Designing a minibinder for an IraD/Gp25-like protein

A phenylalanine stands out among the charged and polar side chains of a helical stretch on the target, an IraD/Gp25-like domain-containing protein from Pseudoalteromonas. A 76-residue minibinder lies against this stretch. All structures and binding effects described here come from computer models, and none is an experimental finding.

Target sequence: MALYSDINQRDMFSNHLVTDEESVQQALFNLFNTNKGERIFHPEYGLDIEHLLFELMDDEVAFDLRNRIHAAIINFEPRVQIKQLNVDMDHDNYTYPVTLLYSIKGLSDRTFTFTDSLTTKTN

Starting binder: GYKKITTKDKKKFKKLKKKVKKIAELVDEYSDDDGTVKFYRAKDKNGKRKIYYLTERKDDDDDDDDNRIYSLYYQD

This is the structural model for those sequences.
Amino acid sequence: MALYSDINQRDMFSNHLVTDEESVQQALFNLFNTNKGERIFHPEYGLDIEHLLFELMDDEVAFDLRNRIHAAIINFEPRVQIKQLNVDMDHDNYTYPVTLLYSIKGLSDRTFTFTDSLTTKTN
Amino acid sequence: GYKKITTKDKKKFKKLKKKVKKIAELVDEYSDDDGTVKFYRAKDKNGKRKIYYLTERKDDDDDDDDNRIYSLYYQD
């Protein structure tokens, strides 16, 4: 059975997929821009990375940041299937560039990209 | 936030992993040149999702490839 492959080109289905992708992108943006404790009614929401940004920039901190981000996405955005998550170091700009490649579970095999940069607090 | 238990004792780490596996399921994993991590998910008594993750890294202060630093990260 060709379940839904023939409808991927319809305006209605394509508009639905774009709406779902926009919703997920907004949720990821909110997750990356909310420190834990900022939401009075949801104090656990956030990346829980702020203390790591006070440590000196190195590979071990980047690995810890990557793992904390991975855990936060699993916990707070279950629609996301992580395909690739990189946390790099930019020593010249005192940032950790973050690149996330993901798909949306149950809707599409397409890959979407989310990016951000985390600024160290030790410069 | 997350709390951390770190050890170089492989037997202690296996005991910690066994405790996590009793209450949580493996949901993702990742490896690179810096180390490996496995993510486990459980729900607490209120239905809130809890993520545990276990890491293994090479001990940078030791030339022996068999020496590793093991950590468990968990939420209170």

The binder presents a β-sheet to the target's helical residues from D59 to N75, and its Y2 makes a backbone hydrogen bond to the target's loop residue D48. Each candidate is made from, and compared with, the best design so far, called the incumbent. Mutations always refer to the binder.

Candidate 1. How does K15E/F39W compare with the starting design? Prediction: It is inferior by the score. The binder's F39, on strand 3, rests against target N67, H70, A71 and I74. Tryptophan keeps all four contacts and adds a hydrogen bond to the backbone of N67, while binder R49 gains a hold on target N75 and binder R57 leaves target E60. Position 15, in the binder's helix, has no steady contact either way. The contacts do not explain the decline.

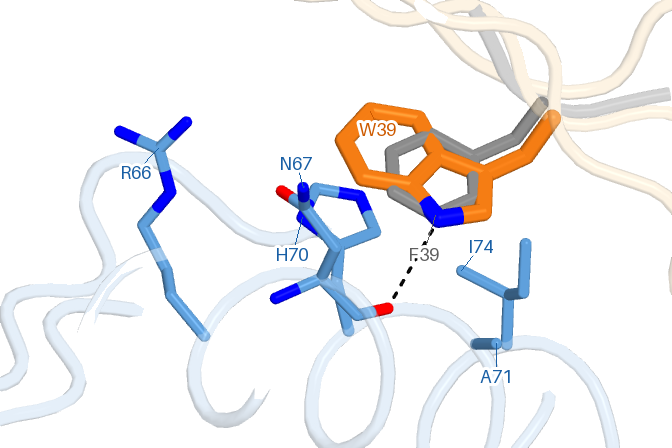
F39W beside target N67, H70, A71 and I74, with the old side chain in gray, the new one in orange and target residues in blue. In every panel, a dashed line is a polar contact in that particular model; the text counts only contacts that most of the models share.

Candidate 2. What does F39K/K48R do? Prediction: The pair is very harmful, and the model cannot place the binder with confidence. The binder's K48, on strand 4, has no regular partner in the incumbent. The likelier cause is the lysine at 39, which puts a flexible, charged chain where a flat ring covers the nonpolar target residues A71 and I74.

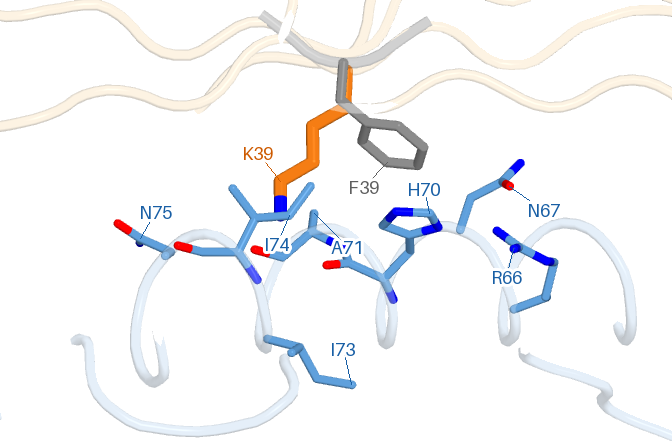
F39K overlaid on the incumbent's pose, near target N67, H70, A71 and I74.

Candidate 3. Is Y30W/F39H an improvement? Prediction: No, it is far inferior by the score, with no reliable binding arrangement. In the incumbent, Y30 on strand 2 lies against target R66. Tryptophan adds bulk there, while histidine makes the ring at 39 smaller and more polar. Either change could unsettle the interface.

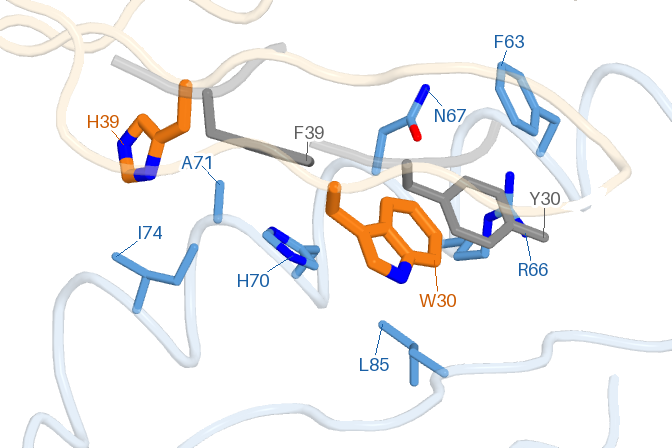
Y30W/F39H with target F63, R66, N67, H70 and I74.

Candidate 4. How does G1P/F39L fare? Prediction: It is strongly harmful, leaving the binder's position uncertain. The binder's terminal G1 only grazes target D48, so little contact is at stake there. Leucine keeps position 39 hydrophobic but lacks a broad, flat face. This suggests that shape matters as well as hydrophobicity, although the proline may contribute.

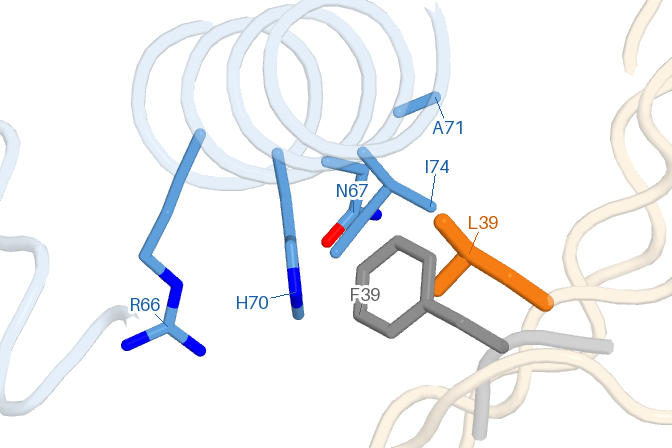
F39L with target R66, N67, H70, A71 and I74.

Candidate 5. What follows from G1Y/T55W? Prediction: The score marks it as inferior. Binder Y1 only brushes target D48 and H51. On strand 4, W55 touches target F63 just as threonine does, but binder R57 loses both E60 and F63. The hydrogen bond to target D64 passes from binder Y73 to Y53. The large indole may crowd R57 away from the target.

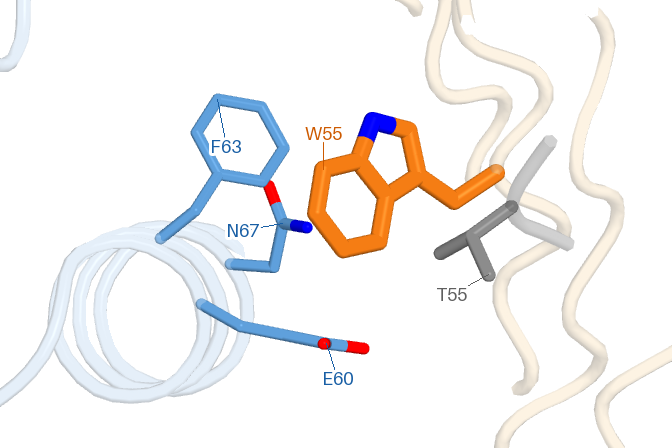
T55W with target E60, F63 and N67.

Candidate 6. Does D32W/F39H help or harm? Prediction: It does great harm, and no dependable pose emerges. The binder's D32, on strand 2, makes no lasting contact in the incumbent. Histidine at 39 has now accompanied this outcome with two different partners, which points toward the loss of the phenylalanine's nonpolar surface.

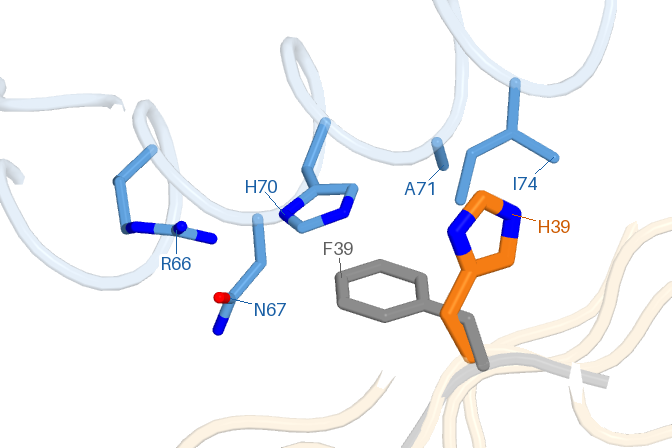
F39H overlaid on the incumbent's pose, near target N67, H70, A71 and I74.

Candidate 7. Where does F39Y/Y73E stand? Prediction: By the score, it is much inferior. Binder Y39 keeps target H70, A71 and I74 and hydrogen bonds to R66, but loses N67. On strand 5, the hydrogen bond from binder Y73 to target D64 gives way to a glutamate close to that same acid. Repulsion plausibly contributes, despite a new salt bridge from binder K4 to D64, but the tyrosine's share is unknown.

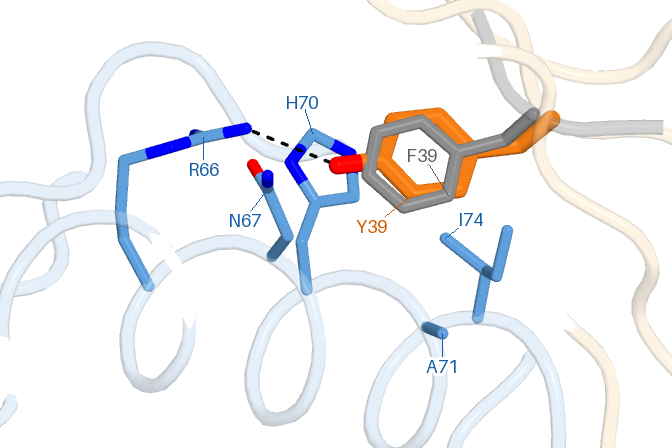
F39Y with target R66, N67, H70, A71 and I74.

Candidate 8. What is the effect of D34R/F39R? Prediction: The effect is severely harmful, and the model finds no convincing fit. The binder's D34 sits in a loop with no steady partner. Arginine at 39 has a flat end, but that end is charged and probably a poor cover for target A71 and I74.

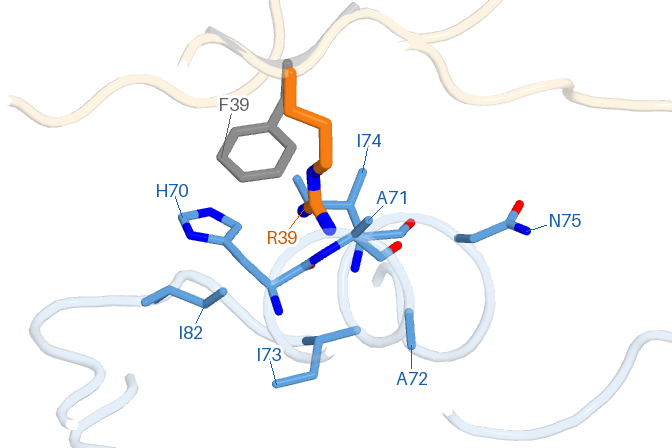
F39R overlaid on the incumbent's pose, near target H70, A71, I74 and N75.

Candidate 9. How does V27L/F39H rank? Prediction: It is inferior by a wide margin in the score, without a trustworthy pose. The binder's V27, on strand 2, makes only slight contact with target I74. Leucine there does not rescue histidine at 39, which remains the common factor in three such results.

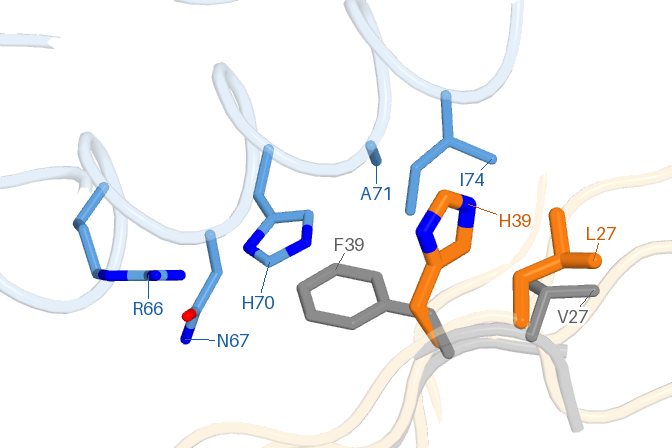
V27L/F39H overlaid on the incumbent's pose, near target H70, A71 and I74.

Candidate 10. What happens with G1S/D34E? Prediction: It is superior by the score and becomes the incumbent, so both mutations carry forward. Binder S1 grazes target D48 much as glycine does. The longer E34 reaches from its loop to lie against target D59 and F63, where aspartate has no steady contact. The added packing may outweigh the like charge of D59, though the two mutations are not tested apart.

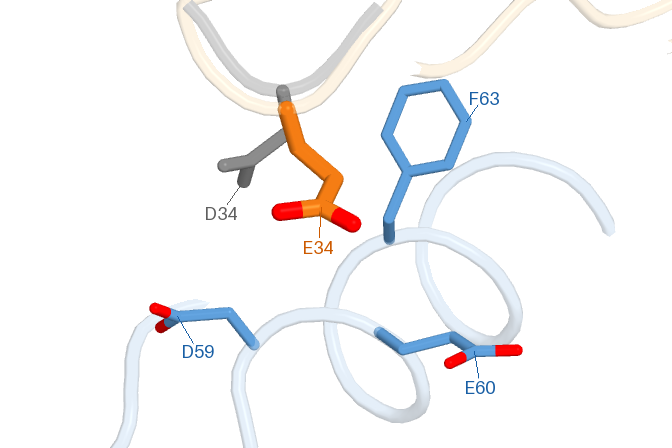
D34E with target D59, E60 and F63.

Candidate 11. How does Y30L/V37I compare with the new incumbent? Prediction: It is highly harmful, and the binder no longer has a well-defined placement. In the incumbent, Y30 rests on target F63 and R66, and V37 on strand 3 meets target N67. Leucine removes a ring suited to lying against aromatic and arginine side chains, while isoleucine adds bulk where there may be little room. Either could be responsible.

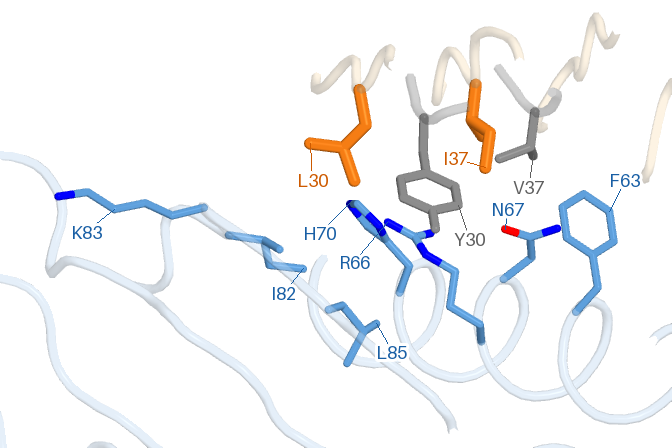
Y30L/V37I with target F63, R66, N67 and H70.

Candidate 12. What does Y53Q/R57I bring? Prediction: The score finds it greatly inferior. On strand 4, binder Y53 covers target N67 and A71 and hydrogen bonds to R68, whereas glutamine keeps only N67. Binder I57 still touches target F63 but gives up the arginine's packing and salt bridge with E60. Binder T55 also loses F63. The strand appears to need both the ring's reach and the positive charge, though their costs cannot be separated.

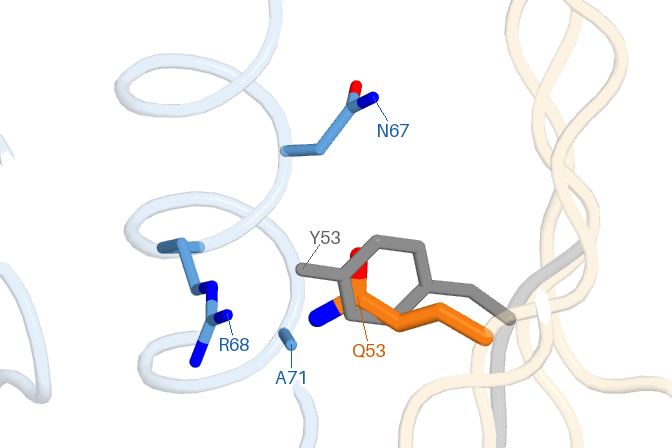
Y53Q with target N67, R68 and A71.

Candidate 13. Is V37E/R49K helpful, harmless or harmful? Prediction: It is very harmful, and the modelled pose is unreliable. Glutamate brings a charge to the spot where binder V37 sits against target N67, and burying it is probably costly. On strand 4, lysine replaces the arginine that hydrogen bonds to the backbone of target N75, and may be less able to make that bond.

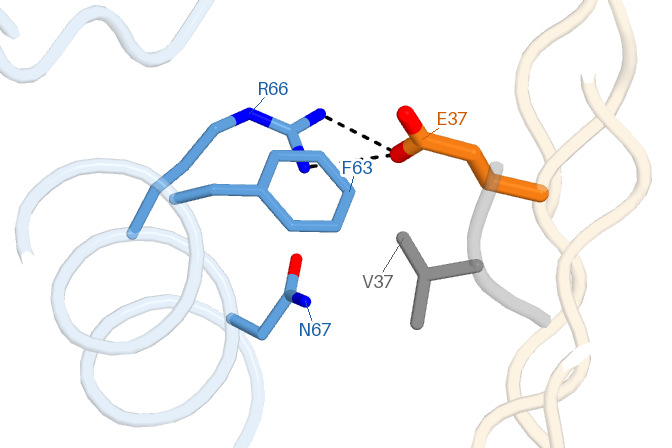
V37E with target F63, R66 and N67.

Candidate 14. How does D32W/I51Y perform? Prediction: It is far inferior by the score, and the binder cannot be confidently docked. In this incumbent, D32 touches target F63, while I51 on strand 4 fits against target A71, I74 and N75. Both replacements are much larger, so crowding is a reasonable guess. Tryptophan at 32 also appears in candidate 6, which prevents blaming the tyrosine alone.

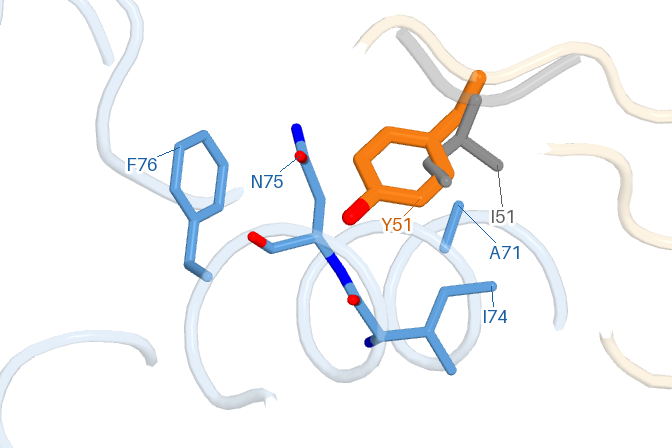
I51Y overlaid on the incumbent's pose, near target A71, I74, N75 and F76.

Candidate 15. What comes of F39R/Y73F? Prediction: The combination is seriously harmful, with no settled pose. The binder's Y73 only skims target D64 and R68 in this incumbent, so removing its hydroxyl seems the smaller change. As in candidate 8, charge in place of the ring at 39 is the more likely cause.

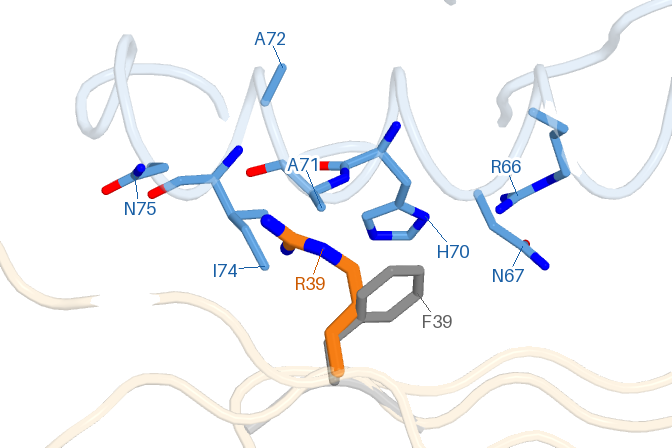
F39R overlaid on the incumbent's pose, near target N67, H70, A71 and I74.

Candidate 16. How is E34D/R57F judged? Prediction: The score rates it much inferior. The shorter binder D34 no longer reaches target D59 or F63. Binder F57 makes no steady contact, forfeiting the E60 salt bridge and the packing on E60 and F63. Binder F39 also loses target N67. Gains elsewhere, including a hydrogen bond from binder S1 to target D48, apparently cannot offset the loosening at the acidic end of the site.

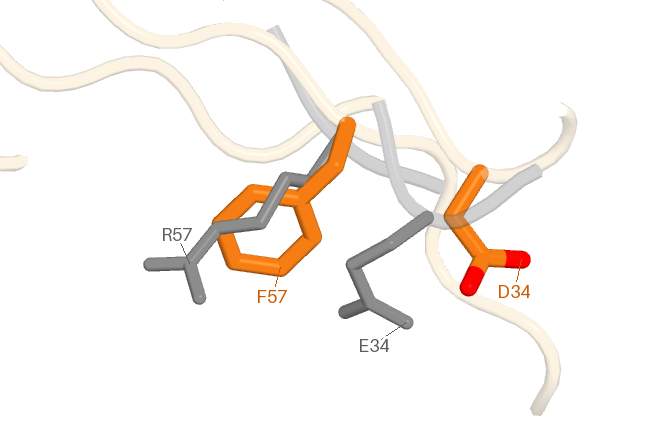
E34D/R57F with the earlier binder overlaid on the new pose and no target residue in the view.

Candidate 17. What results from D28N/D32E? Prediction: These conservative mutations are together very harmful. On strand 2, binder N28 keeps the hydrogen bond to target H70 but loses the packing against it. Binder E32 leaves target F63 and only brushes R66, while binder E34 loses F63 and R57 loses its packing on E60. Binder Y30 gains hydrogen bonds to target R66 and N67, so the sheet may have shifted into a poorer fit.

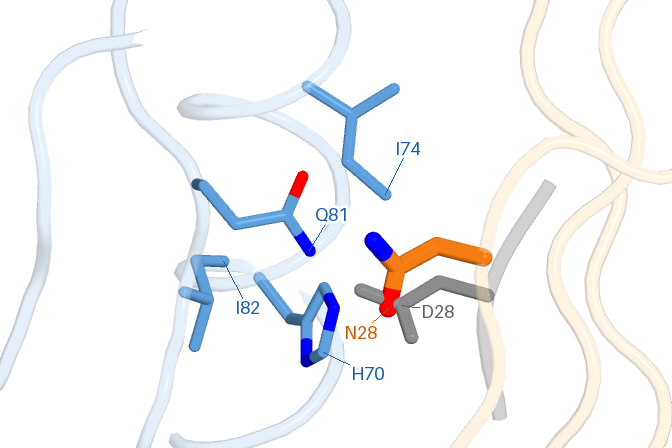
D28N with target H70, I74, Q81 and I82.

Candidate 18. How does R41M/D60K measure up? Prediction: It is superior by the score and replaces the incumbent. On strand 3, binder M41 grazes target I74 just as arginine does, and binder R49 now also packs against target N75. The binder's loop residue 60 goes from no steady contact to light contact with target D59 and E60. Swapping a negative charge for a positive one near these acids may help, but the methionine could also contribute.

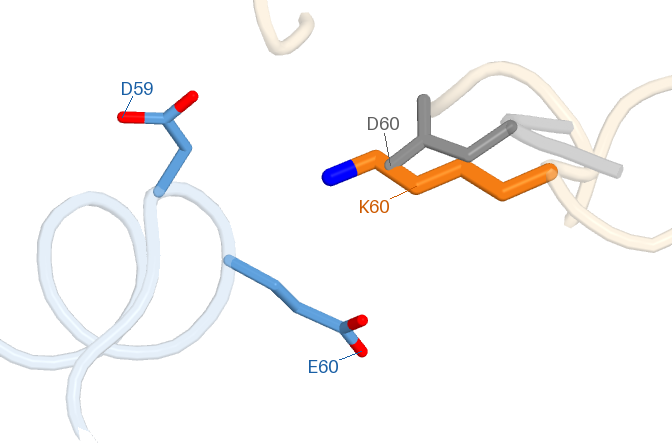
D60K with target D59 and E60.

The best design overall is candidate 18, which carries G1S/D34E/R41M/D60K. It is far superior to the start by the score, and its interface is predicted with confidence.

Final binder: SYKKITTKDKKKFKKLKKKVKKIAELVDEYSDDEGTVKFYMAKDKNGKRKIYYLTERKDKDDDDDDNRIYSLYYQD

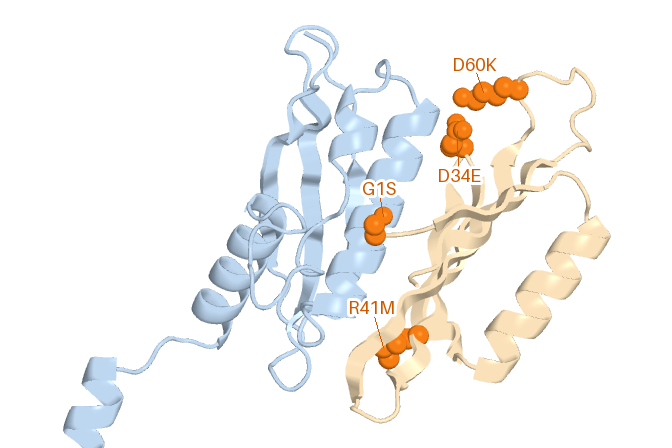
The final complex, with the target in pale blue, the binder in pale orange and side chains that differ from the start as orange spheres.

What does this target want from a binder? Since every candidate pairs two mutations, the preferences at single positions are inferences. The predictions favor phenylalanine at binder position 39, over target N67, H70, A71 and I74, flanked by compact hydrophobic residues at 37 and 51. They favor tyrosines at binder positions 30 and 53, aspartate at 28 beside target H70, and arginine at 49 for the backbone of target N75.

Around target F63, the favored binder has Y30, D32, a small T55 and a glutamate at 34 long enough to make contact. Target D59 and E60 appear to suit positive partners, namely binder R57 and possibly K60, even though E34 is accommodated nearby. The predictions disfavor charged, smaller or non-aromatic replacements at binder position 39, and even the larger rings tried there accompany declines. They also argue against bulky rings at binder positions 32, 51 and 55, an acid at 37 or facing target D64, and the loss of the arginine at 57.